# Designing a minibinder against HisH

The target is imidazole glycerol phosphate synthase subunit HisH, from Gammaproteobacteria.

Target sequence: MKKISVIDYGMSNLHSVLKSFQKVIDKKYSLSIAKTIKDLEDASIIILPGQGAANSCMDRLNSKFPSLDKFIINRPFFGICLGFQILFNESSEDGGVKCFSIIDGTVTDFKNTTNRKLKIPHMGWNIVNQNHSHPIWKNISNKSFFYFVHSYYAQATKLSDELSTTDYGINFTSSVIKDNIFACQYHPEKSSSNGLQLLSNFITYSEGI

Starting minibinder: MKLTPKARALARVARNQMKNILIEGDSTKDGGMDQVDVDSLSDEDWDQALAAISELRKKAIADAAWLKSQ

In silico complex, binder last:
């Protein structure tokens, strides 16, 4: 039985993520919650849903999951929302937070943009522009809608990492892909059939790597 | 299947947001999302809304394509 481990660092509501993965996994997978780095030792796939402040998230991850960055780069990994943002070099949240530096780029506040009429957070349904083909997009049309809720946005510097972009007053990175790592700013667990298809595609992709 | 009032409200806002983008090309235009208390939605509310949104997405795309063909 292959294990899909969903990281619980104590600040996320995991229910929707667990429920969504349960709908798309087949019988060869079991779904479990990981609360410490030891719980990840036998994980075939790692899921990091993230909510809350970047500083608290990094503090809790570094405390409960020491060397998590080594697991992320060596295992199939799916990051959601804050779990996407902490892959970058740093976030401007709380005056600056050093993140895992796995994806080249930075995370900053929408209110630091030139468009002062933006409602913050960016909340609701918006399109995801696919920058290049990848198996993760199987049966997901370009410019499909996903659910967003965030006040900070990422911009990846490497085109090969930036799998998709989204427009909200500015154009920002909405998904990244790097070898075994997929992560997205939007919430596939709240994005209806397109979200479930994305989760299914990631599991299939992870089996070929 | 009947939607709960909260599920119906979320689905309506989702359709408005989709139309704002597909017809007006403006993701920053207000679709009414601030009128939905997202934190009060139960799991059942979310399940019902998400089931309905898949169909509303198809309809929103069809409406936009029809308008652009005029």

Every structure and outcome here is computed rather than measured in an assay.

## The loop and its flanking helices

Problem 1. Would ordering S27K, in the binder's loop, give a better binder than the starting baseline?

Solution. No, a worse one is predicted. Ser27 hydrogen-bonds to the backbone of target Asp167, whereas lysine only rests against that residue, despite their opposite charges. Binder Thr28 also loses target Tyr168, and binder Arg57 loses target Phe145.

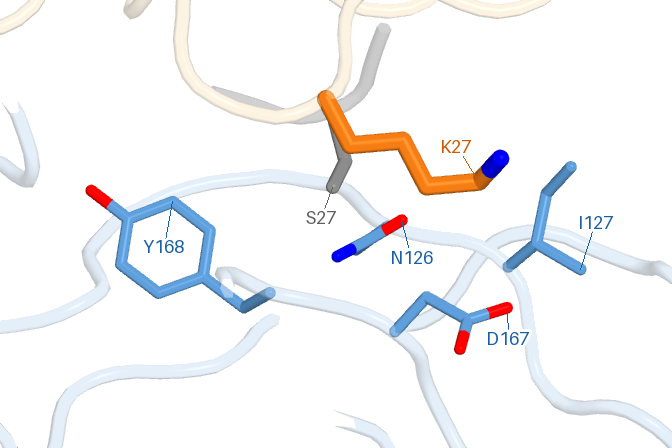
S27K near target Asp167 and Tyr168, with the old side chain gray, the new one orange and target residues blue. Throughout, dashed lines are the polar contacts of just the one model drawn; the text follows the consensus of the predictions, so the two can differ.

Problem 2. Would W46D, in helix 2, disrupt binding?

Solution. Yes, severe disruption is predicted. Trp46 lies against target Tyr147 and Lys190, and with aspartate the binder cannot be placed reliably. A small carboxylate probably cannot replace the broad indole ring.

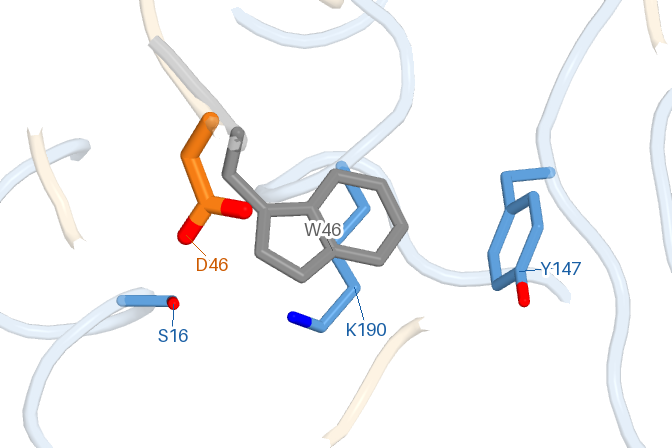
W46D laid onto the baseline's pose, near target Ser16, Tyr147 and Lys190.

Problem 3. Does I21V, in helix 1, represent an improvement?

Solution. Yes, a predicted improvement, and it enters the baseline. Valine, shorter by a carbon, keeps isoleucine's packing on target Ile127 and Phe145 but gives up Asn126. The contacts do not explain the gain.

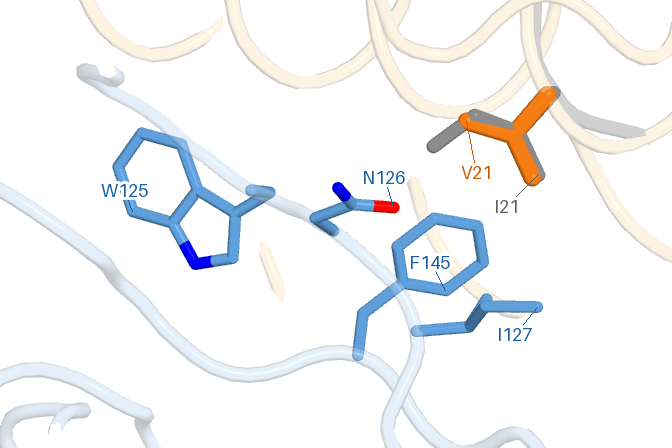
I21V beside target Asn126, Ile127 and Phe145.

Problem 4. Is L10Q, in helix 1, expected to enhance or reduce affinity?

Solution. It is expected to reduce it sharply. Leu10 packs on target Trp125, while polar glutamine makes no lasting contact, suggesting that the ring needs a hydrophobic partner. The binder's loop contacts also change: Gln35 gains target Met123 as Met33 loses it, and Asp34 loses its salt bridge to target Lys119.

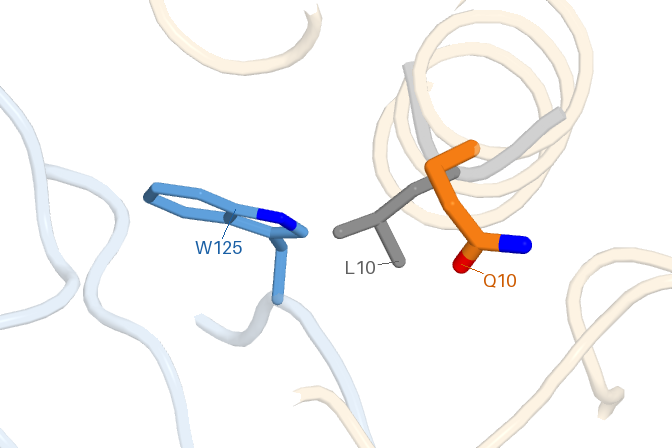
L10Q beside target Trp125.

Problem 5. Categorise A14M, in helix 1: affinity-enhancing, reducing or neutral.

Solution. Strongly affinity-reducing, by prediction. Both alanine and methionine touch target Trp125, but binder Met18 now loses that ring and binder Asp43 loses target His15. The longer side chain may wedge the partners apart.

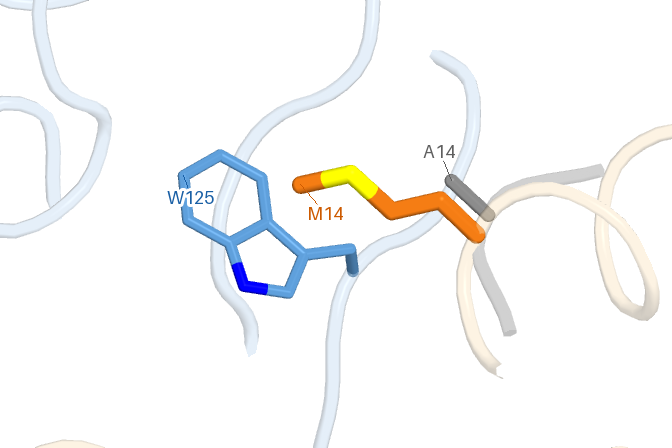
A14M beside target Trp125, with the old binder laid onto the new pose.

Problem 6. What does V38A, in the loop, do to binding?

Solution. It weakens predicted binding. Val38 sits against target Met123, while alanine only grazes Met123 and Tyr147. The lost hydrophobic cover probably outweighs new packing between binder Asp47 and target Lys19.

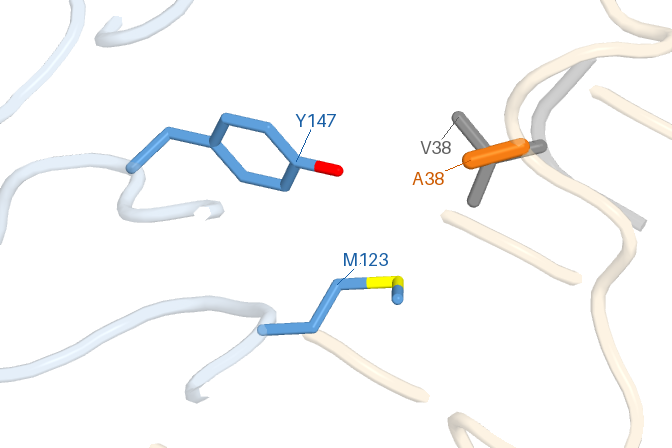
V38A near target Met123 and Tyr147.

Problem 7. Would ordering Q17K, in helix 1, give a better binder?

Solution. No, a far worse one is predicted. Gln17 hydrogen-bonds to the target backbone at Met123 and Trp125 and packs on Gly124. Lysine bonds to and packs on Trp125 alone. An amide can both donate and accept hydrogen bonds, whereas lysine's amine only donates, which may explain the loss.

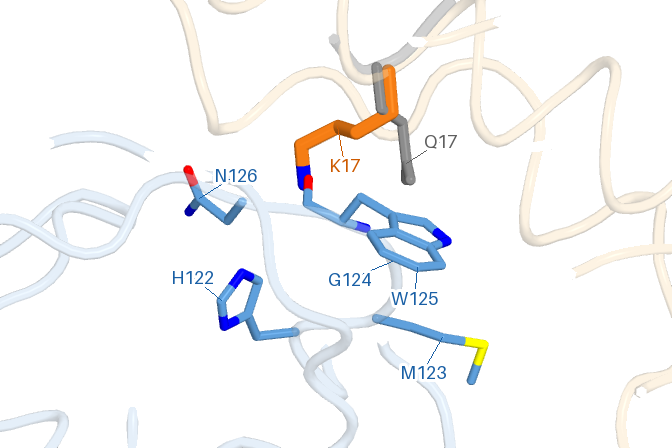
Q17K beside target Met123, Gly124 and Trp125.

## Helix 2 and the surface around Trp125

Problem 8. Would W46L disrupt binding?

Solution. Yes, predicted binding suffers badly. Leucine gives up tryptophan's contacts with target Tyr147 and Lys190 and merely brushes Ser16. Binder Leu10 also loses target Trp125. Hydrophobicity alone seems insufficient without the ring's size and shape.

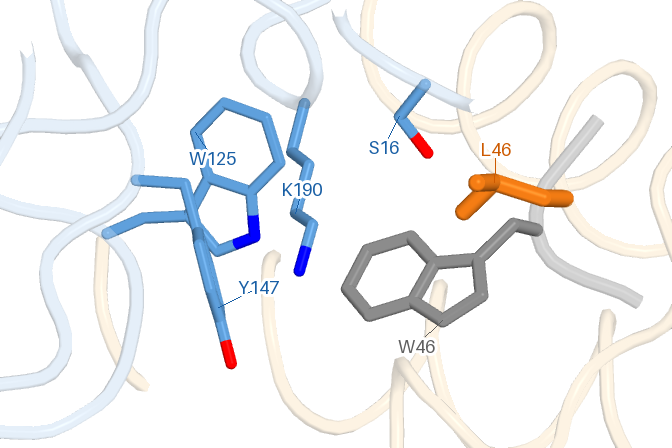
W46L near target Ser16, Tyr147 and Lys190.

Problem 9. Does S54D, in helix 2, represent an improvement?

Solution. Yes, a predicted improvement, which joins I21V in the baseline. Ser54 hardly reaches target Ser192 and Ser193 in the baseline's model. Aspartate packs on Ser193 and hydrogen-bonds to its backbone and side chain, so a longer hydrogen-bond acceptor appears to suit this spot.

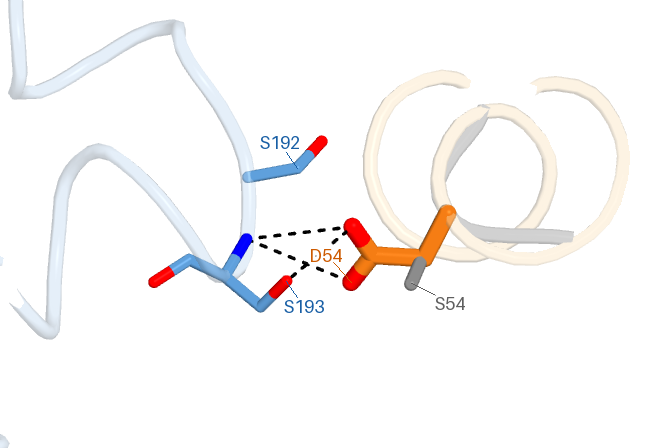
S54D beside target Ser192 and Ser193.

Problem 10. Is R57E, in helix 2, expected to enhance or reduce affinity?

Solution. It is expected to enhance it, and is carried forward. Arg57 only skims target Ser193 and Asn194 at this stage. Glutamate packs on target Phe145 and hydrogen-bonds to its backbone and to Asn194, probably offering acceptors where arginine offers donors.

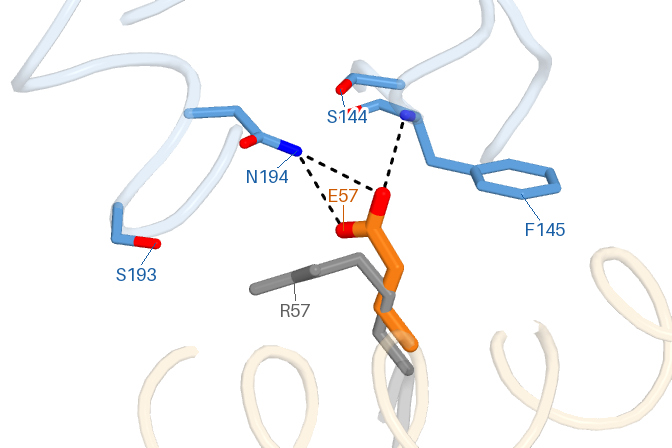
R57E near target Phe145, Ser193 and Asn194.

Problem 11. Categorise I53Y, in helix 2: affinity-enhancing, reducing or neutral.

Solution. Affinity-reducing, by prediction. Tyrosine keeps isoleucine's packing on target Trp125, adds Ser192 and hydrogen-bonds to the Phe145 backbone. However, binder Met18 loses Trp125, so the extra bulk may disturb the fit around that ring.

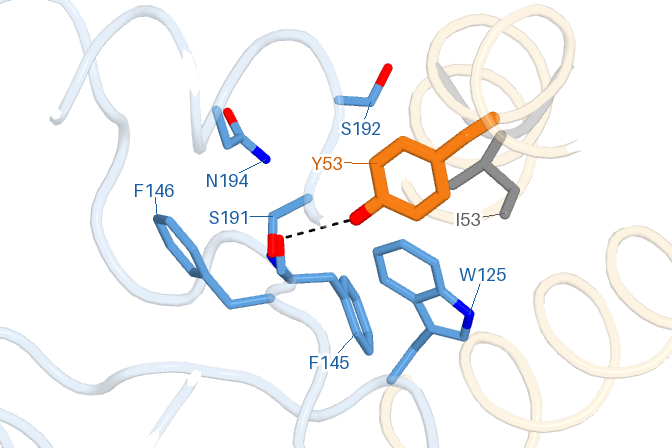
I53Y among target Trp125, Phe145 and Ser192.

Problem 12. What does L10E do to binding?

Solution. It greatly weakens predicted binding. With glutamate replacing the leucine that leans on target Trp125, no dependable binding arrangement emerges. As with glutamine, a polar group seems a poor substitute for hydrocarbon here.

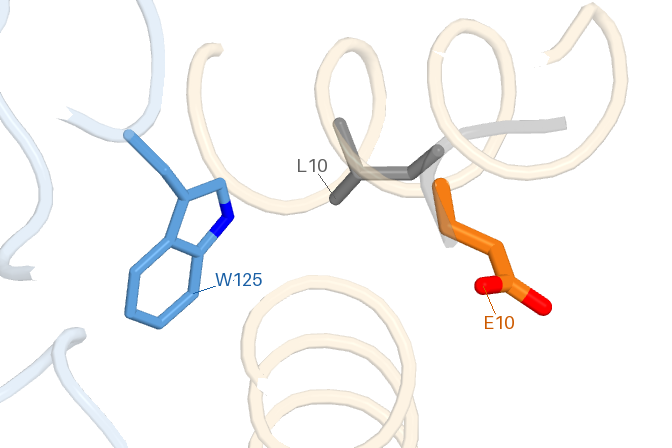
L10E beside target Trp125.

Problem 13. Would ordering L50H, in helix 2, give a better binder?

Solution. No, an equivalent one is predicted, so the baseline keeps leucine. Both residues pack on target Lys190 and bond to Ser192 through their own backbone. Histidine adds a hydrogen bond to the Lys190 backbone and packing on Ser192, perhaps offset by the cost of burying a polar ring.

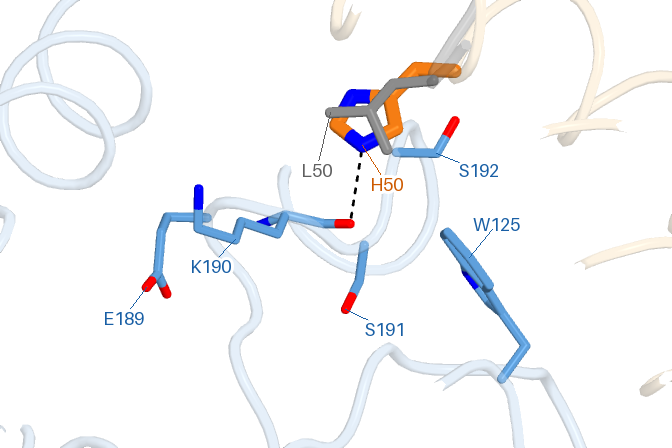
L50H beside target Lys190 and Ser192.

Problem 14. Would D54Q disrupt binding?

Solution. No, predicted binding looks undisturbed, and aspartate stays. Glutamine loses the hydrogen bond to the side chain of target Ser193 but keeps the packing and the bond to its backbone. Those shared contacts seem to matter more than negative charge.

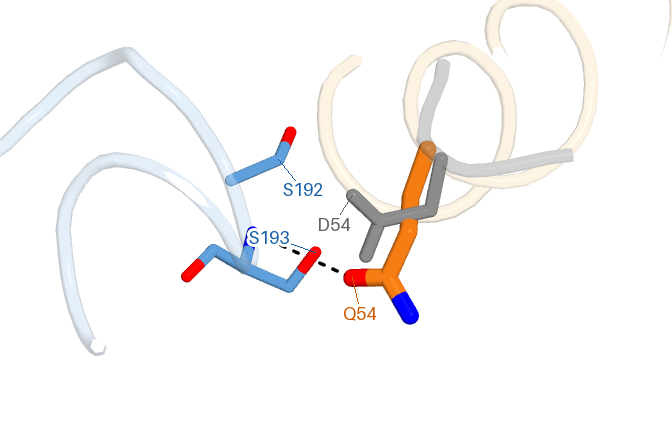
D54Q beside target Ser192 and Ser193.

## The Phe145, Tyr147 and Lys119 patches

Problem 15. Does V21I represent an improvement?

Solution. No, predicted binding is neither better nor worse, and valine stays. Isoleucine regains target Asn126 while keeping Ile127 and Phe145. Valine's earlier advantage does not reappear alongside binder Asp54 and Glu57, and the contacts do not show why.

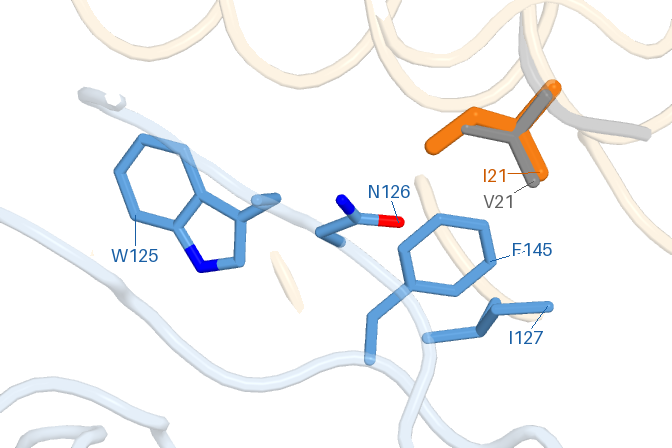
V21I beside target Asn126, Ile127 and Phe145.

Problem 16. Is E57D expected to enhance or reduce affinity?

Solution. It is expected to reduce it. Aspartate still hydrogen-bonds to target Asn194 but loses both the packing and the backbone bond at Phe145. Binder Met18 also loses target Trp125. Since the charge is unchanged, glutamate's reach is the likely difference.

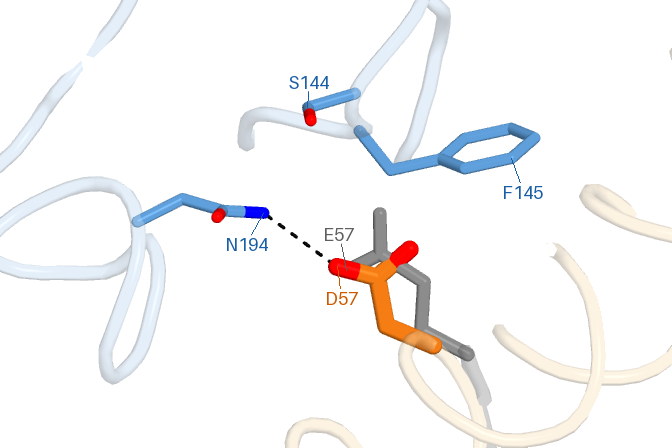
E57D near target Phe145 and Asn194.

Problem 17. Categorise W46E: affinity-enhancing, reducing or neutral.

Solution. Strongly affinity-reducing, by prediction. Glutamate loses target Tyr147 and Lys190 and scarcely meets Ser16, while binder Val38 loses target Met123. A new salt bridge from binder Asp47 to target Lys23 does not compensate. Like aspartate and leucine, glutamate apparently cannot fill tryptophan's space.

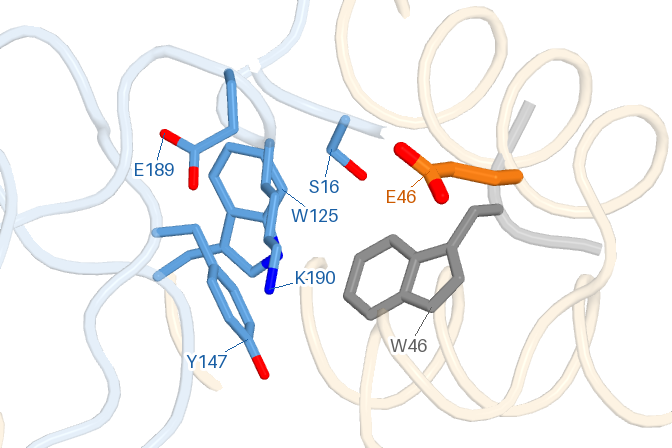
W46E near target Ser16, Tyr147 and Lys190.

Problem 18. What does D34F, in the loop, do to binding?

Solution. Nothing notable: predicted binding holds steady, and aspartate stays. Phenylalanine trades the salt bridge with target Lys119 for packing on Lys119, Ile120, Pro121 and Met123, while binder Val38 loses Met123. The gains and losses may roughly cancel.

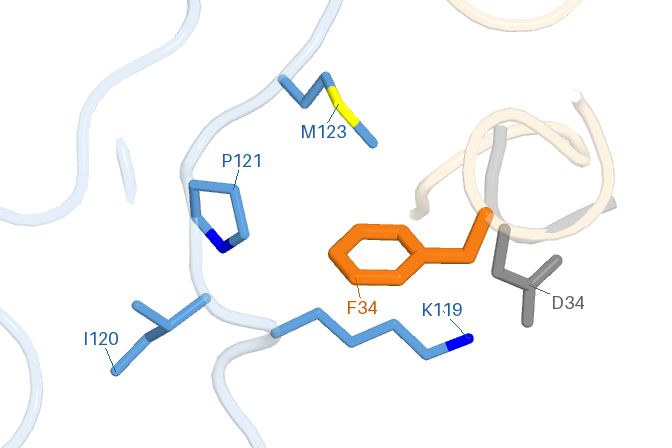
D34F beside target Lys119, Ile120, Pro121 and Met123.

## What HisH wants from a binder

The best design carries I21V, S54D and R57E. Its interface is modelled with confidence, and it is predicted to bind far better than the start.

Final sequence: MKLTPKARALARVARNQMKNVLIEGDSTKDGGMDQVDVDSLSDEDWDQALAAIDELEKKAIADAAWLKSQ

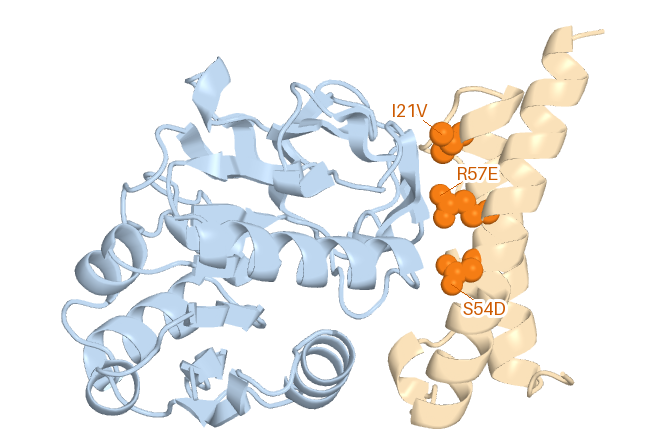
The final complex, with the target pale blue, the binder pale orange and the side chains that differ from the start as orange spheres.

The predictions favor a close hydrophobic fit around target Trp125, supplied by binder Leu10, Ala14, Met18 and Ile53. They disfavor polar residues at position 10 and extra bulk at 14 or 53. They also favor tryptophan at 46, against target Tyr147 and Lys190, where every replacement tried is heavily penalized, and valine over alanine at 38, against target Met123.

The favored polar residues bond to the target's backbone: binder Gln17 at Met123 and Trp125, Ser27 at Asp167, aspartate or glutamine at 54 reaching Ser193, and Glu57 at Phe145, with a further bond to Asn194. The predictions argue against lysine at 17 or 27, and against arginine or the shorter aspartate at 57.

There is more freedom elsewhere, with similar predicted binding for valine or isoleucine at 21 in the final design, leucine or histidine at 50, and aspartate or phenylalanine at 34. Added contacts alone do not promise a gain, particularly when existing packing on target Trp125 is lost.